Student: The target is YncB, a thermonuclease-family endonuclease from Desulfovibrio: MSRGKFCAVLLLGLLAASNAAAKAREGYVLHVEDGNTVTIAYAPEGTQPDAVLRFYGIEAPTLQQPLGPEARARLAALMPVGTKVSVDPVGESEDGPLVAIVQVGGTSVNYQLVMEGLAWVDRQRCRAVFCRRWYIQEHQAVLERRGIWGLNIGTPPWQWGR

The starting design is a 90-residue minibinder: MVSDAMTRDELIDRAESLFRQLGISDPIEIAWKMYMITGGRAASADAATDDDLRRFVRALERALDYVENGDGESADPRKAPLMVIDELDE

A model of the two together, with the target as the first chain:
Amino acid sequence: MSRGKFCAVLLLGLLAASNAAAKAREGYVLHVEDGNTVTIAYAPEGTQPDAVLRFYGIEAPTLQQPLGPEARARLAALMPVGTKVSVDPVGESEDGPLVAIVQVGGTSVNYQLVMEGLAWVDRQRCRAVFCRRWYIQEHQAVLERRGIWGLNIGTPPWQWGR
Amino acid sequence: MVSDAMTRDELIDRAESLFRQLGISDPIEIAWKMYMITGGRAASADAATDDDLRRFVRALERALDYVENGDGESADPRKAPLMVIDELDE
């Protein structure tokens, strides 16, 4: 029995891994799928796969629902192909795209759609403290009958796909 | 004034009285407020449990109190912040 055993105790210098770089998620718009969903390429190019993002905490009409094409068109105007975006992942979909707050020039696209009445707040999923600002703007959109809220369809938007 | 002893009909009657006092008559606005206050569980009385209706009535009572006793000089009852109602954190 003659194996020389080195205790190669890898003294992992477990310097506490500094994760200071994990914060910035930037990318560029590839395609606006509908008012709920955008595909982006992360920056720097080639470091991460392209991502399909769903907007956190809001719902826009599907393309088959009232104002669905309008919501997509407005979103495409806010974020044309090639537009630089900041992506703040705030949750996971179990079987779907990454759920995120998306900003263009420091402005939340999620919030902008709600303010214009082209999306509503998903009351069951928007639980963060900042959702209160979004509810206030949604209330204003309701009072002013903006977009969705002025359609006079007799059913509220959260019932359209239920 | 909402109690666990109030019947469903009493809760509905109270809610309607509070709507009149707050000046809220738009069915879409009413459905939106119920949806918000019940945490997305209900947007009509038919869909609401008795507990949801109690929360709704309490929220309307707090909104009325805010308008009458808080910053009511500039407060529009229809714009009264639902955020004085802690239904988001239940």

How does it sit on the target?

Tutor: Mainly through its second helix. Binder W32 hydrogen-bonds to target E138 and lies among H139, V142, W149 and W158. Around it, binder I28 meets target W149, while binder Y35 and M36 lean on target R123. Helix 4 adds contacts with target Y135, I136 and L143. All structures and binding effects here are computed, and would need experiments to confirm them.

Student: What does the first candidate, Y35H, do?

Tutor: It is predicted to strengthen binding. The smaller histidine rests against target R123 and W158 just as tyrosine does, so the contacts don't explain the gain. Y35H enters the parent sequence, the best design so far, on which each new candidate is built.

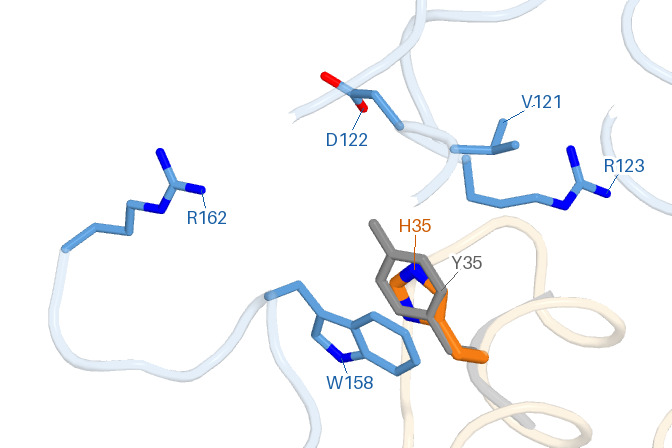
Y35H near target R123 and W158, with the old side chain gray, the new one orange and target residues blue. Throughout, dashed lines are the polar contacts of just the one model drawn; the text follows the consensus of the predictions, so the two can differ.

Student: What about W32V?

Tutor: That is predicted to destabilize the complex severely. No reliable binding pose emerges. Valine presumably cannot fill the space between target H139, V142, W149 and W158, and its side chain cannot hydrogen-bond to E138.

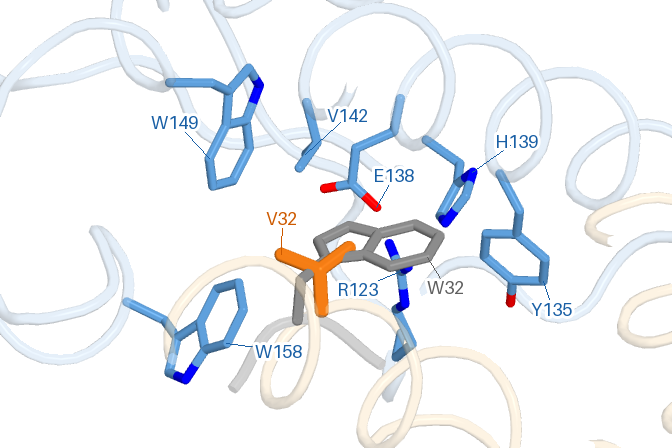
W32V among target E138, H139, V142, W149 and W158.

Student: And W32Y together with M36R?

Tutor: The pair is predicted to weaken binding greatly. Tyrosine keeps tryptophan's partners, including the bond to target E138. Arginine still touches target Y135, but loses methionine's packing and backbone hydrogen bond with target R123 and puts a like charge beside it. Repulsion is plausible, though this candidate cannot separate the two mutations.

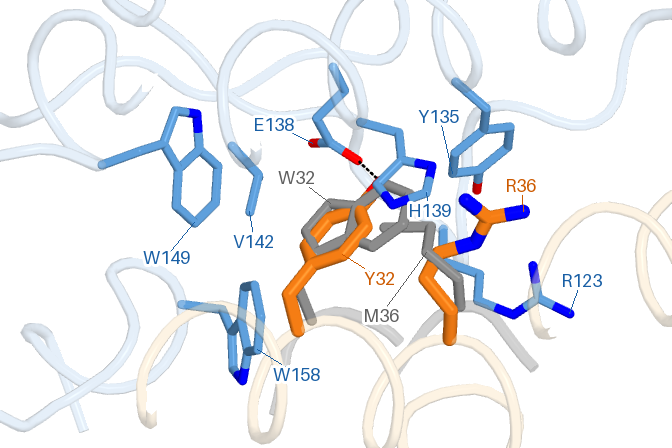
W32Y and M36R with target R123, Y135, E138 and W158.

Student: How does L82E fare, in helix 4?

Tutor: It is predicted to be very harmful. In the parent sequence, leucine lies against target I136 and H139; with glutamate, the binder cannot be placed with confidence. A charge probably suits this partly hydrophobic patch poorly.

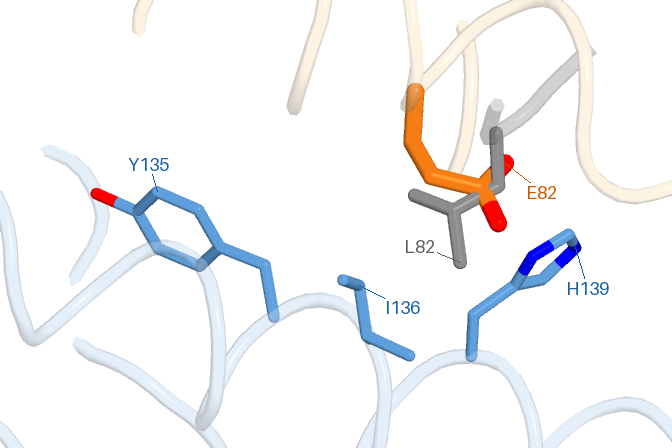
L82E beside target Y135, I136 and H139.

Student: Back in helix 2, what happens with I28K?

Tutor: Binding is predicted to weaken sharply. Isoleucine sits against target W149 and P156, and the lysine candidate has no dependable pose. Those largely nonpolar rings likely offer too little to repay stripping water from a charged group.

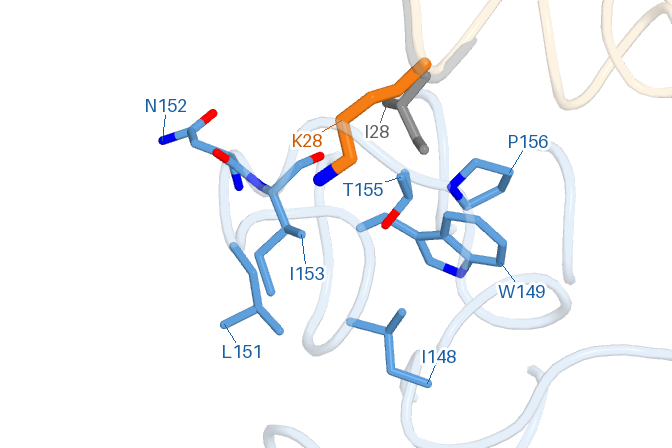
I28K laid onto the earlier design's pose, near target W149 and P156.

Student: And I28L?

Tutor: It is predicted to be harmful too, though less so. Leucine keeps target W149 and P156, but binder K79 loses target L143 and binder L82 loses target I136. The different branching may shift how the binder sits.

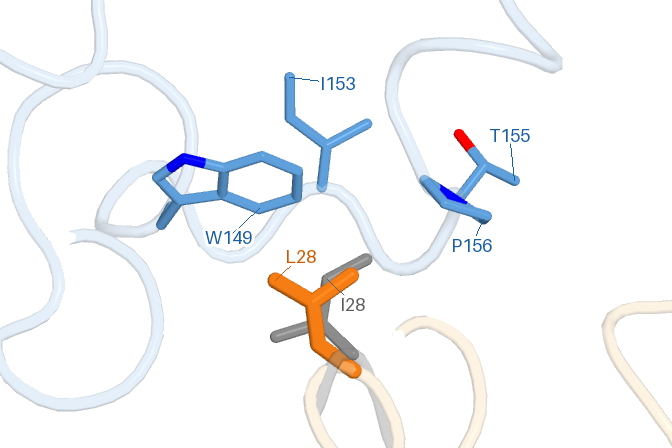
I28L next to target W149 and P156.

Student: What does G40Y do?

Tutor: This mutation is predicted to destabilize the complex greatly. The loop glycine only grazes target R123 and Q124, yet tyrosine leaves the binding arrangement uncertain. There may be no room for a ring, or the loop may need a backbone shape that glycine adopts easily.

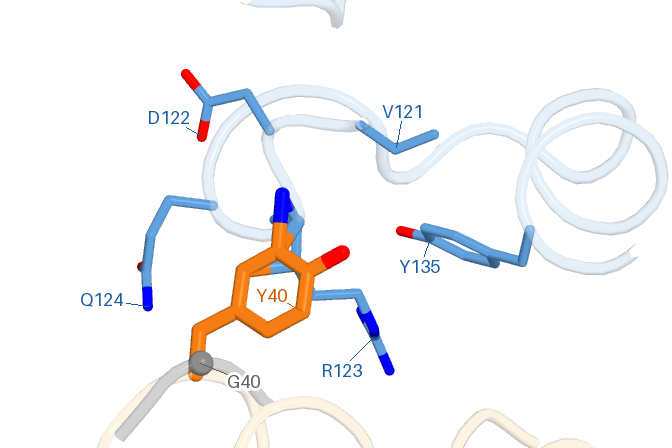
G40Y near target R123 and Q124.

Student: Suppose I28W is combined with K79S.

Tutor: Together they are predicted to be harmless, but no improvement, so neither is kept. Tryptophan leaves target W149 and spreads along I153, G154, T155 and P156. Serine gives up lysine's contact with target L143 and merely brushes H139. Binder R78 also loses L143, and binder R55 nears the like-charged target R123. Gains and losses may cancel.

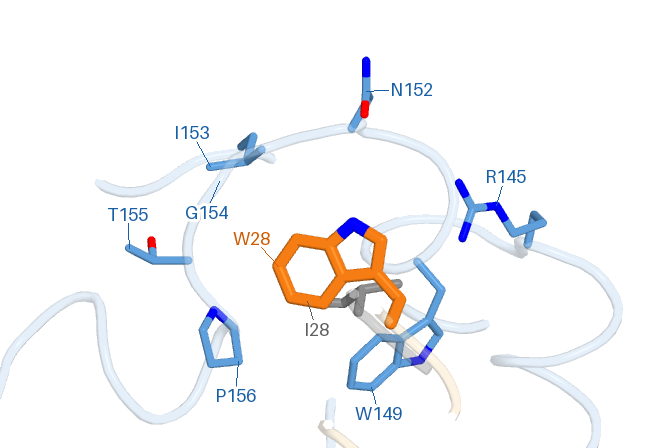
I28W with target W149, I153, G154, T155 and P156.

Student: What about W32R?

Tutor: It is predicted to be very harmful, with no trustworthy pose. Arginine could in principle pair with target E138, but it probably cannot replace the broad ring surface that tryptophan presents to V142, W149 and W158.

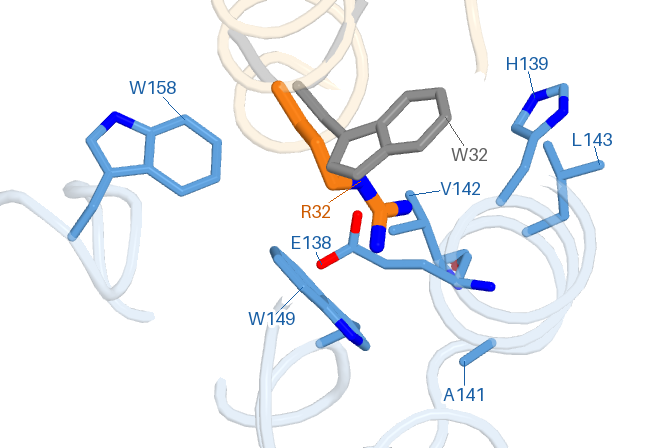
W32R laid onto the earlier design's pose, among target E138, V142, W149 and W158.

Student: And the loop mutations A43V and E90Y?

Tutor: They are predicted to leave binding about the same, and the parent sequence stands. Valine keeps alanine's contact with target W158 and adds backbone hydrogen bonds to W158 and Q159. Binder position 90 has no lasting contact either way. Binder A31 gains target P156, while binder K79 loses L143. Extra contacts need not mean a better design.

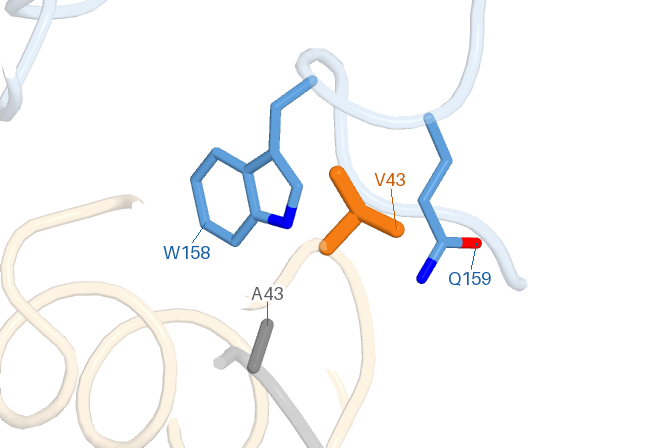
A43V beside target W158 and Q159, with the old binder laid onto the new pose.

Student: How does R78F turn out?

Tutor: Binding is predicted to weaken. Either side chain reaches from this loop to target L143, but with phenylalanine the neighboring binder K79 loses its L143 contact. That loss also occurs in harmless candidates, so the contacts leave the result unexplained.

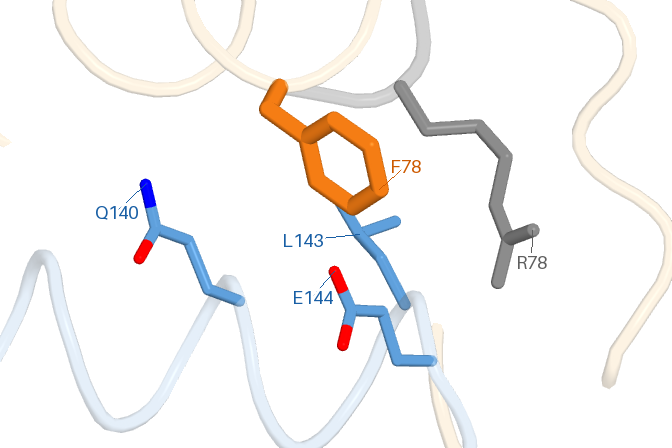
R78F near target Q140, L143 and E144, with the old binder laid onto the new pose.

Student: What does M36R do alone?

Tutor: It is predicted to destabilize the complex severely, even with binder W32 intact. Methionine nestles against target R123 and Y135, whereas arginine yields no convincing pose. That fits the suspected repulsion from R123.

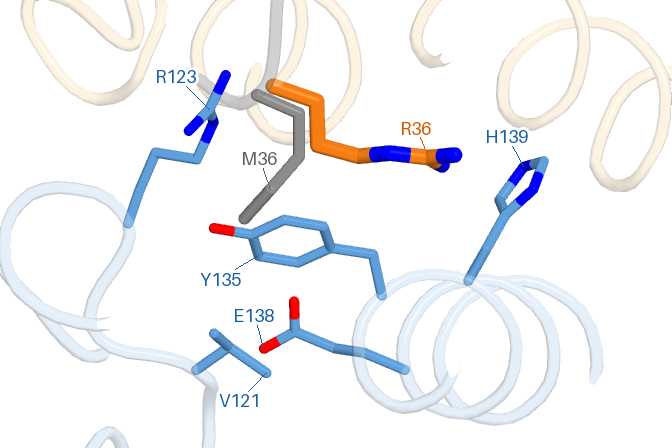
M36R laid onto the earlier design's pose, near target R123 and Y135.

Student: And D86F, in helix 4?

Tutor: This candidate is predicted to strengthen binding greatly. Aspartate hardly reaches target R132. Phenylalanine lies against R132, Y135 and I136, with a backbone hydrogen bond to R132. Binder E90 also gains a salt bridge to R132, although binder K79 loses target L143. Covering a hydrophobic patch with a ring is the likely benefit. D86F joins Y35H in the parent sequence.

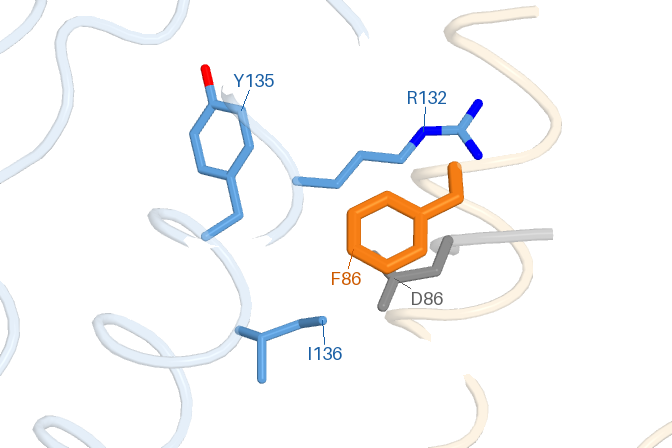
D86F with target R132, Y135 and I136.

Student: What happens with W32Y alone on that parent sequence?

Tutor: It is predicted to be very harmful. Tyrosine again keeps the bond to target E138 and the same neighbors, but binder E29 loses target L143 and binder L82 loses I136. The smaller ring may fill the site less well, so having the same partners need not mean an equal fit.

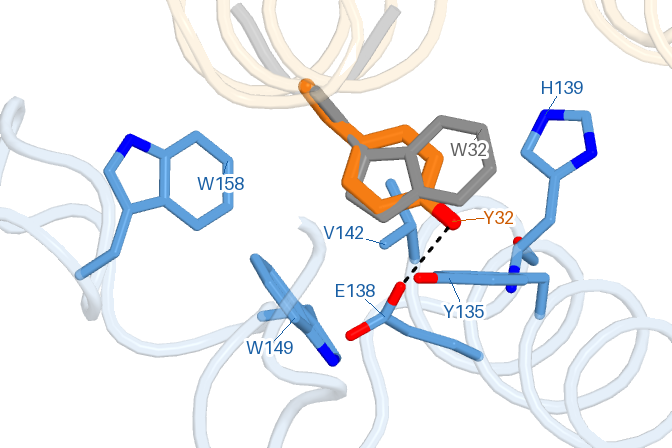
W32Y among target E138, H139, V142, W149 and W158.

Student: What about K33Y with A45P?

Tutor: The pair is predicted to stabilize the complex, and both are kept. Tyrosine, in helix 2, preserves lysine's hydrogen bond to target H139 and adds packing against it. Binder loop position 45 makes no steady contact before or after. Binder E29 gains a hydrogen bond to H139, while binder W32 loses target W149 and binder R78 loses H139 and L143. The new ring may help, or proline may stiffen the loop; neither mutation is isolated.

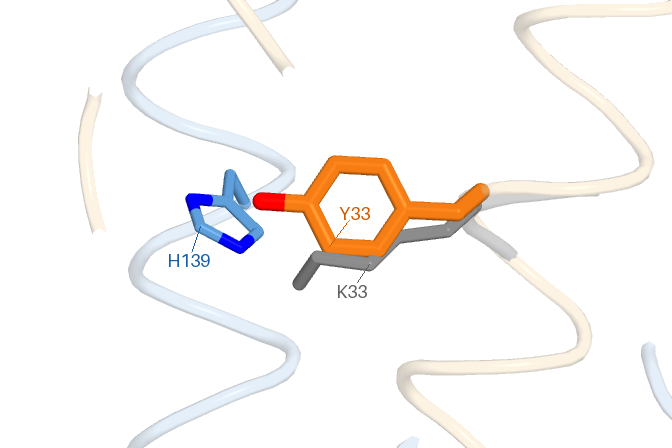
K33Y beside target H139.

Student: Which design comes out best overall?

Tutor: The one carrying K33Y, Y35H, A45P and D86F. It is predicted to bind far better than the starting design, with a confidently modelled interface.

Its sequence is: MVSDAMTRDELIDRAESLFRQLGISDPIEIAWYMHMITGGRAASPDAATDDDLRRFVRALERALDYVENGDGESADPRKAPLMVIFELDE

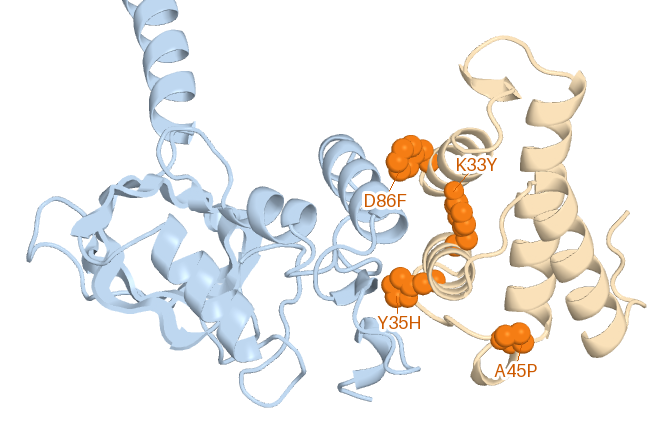
The whole final complex, with the target pale blue, the binder pale orange and side chains that differ from the start as orange spheres.

Student: So what does this target want from a binder?

Tutor: The predictions favor a helix with tryptophan at binder position 32, bonded to target E138 and set against H139, V142 and W158. Around it they favor isoleucine at 28 by target W149, histidine at 35, which finally hydrogen-bonds to target W158, and methionine at 36 against target R123 and Y135. Tyrosine at 33, facing target H139, is favored in company with proline at 45. In helix 4 they favor phenylalanine at 86 over target R132, Y135 and I136. Acidic binder residues line the edges in the model: D26 pairs with target R145, D89 with R123 and R127, and E90 with R132.

On the binder, the predictions argue against replacing W32, even with tyrosine, and against positive charge at 28 or 36, negative charge at 82 and a bulky ring in place of G40. Leucine at 28 and phenylalanine at 78 carry smaller predicted costs, but are also best avoided.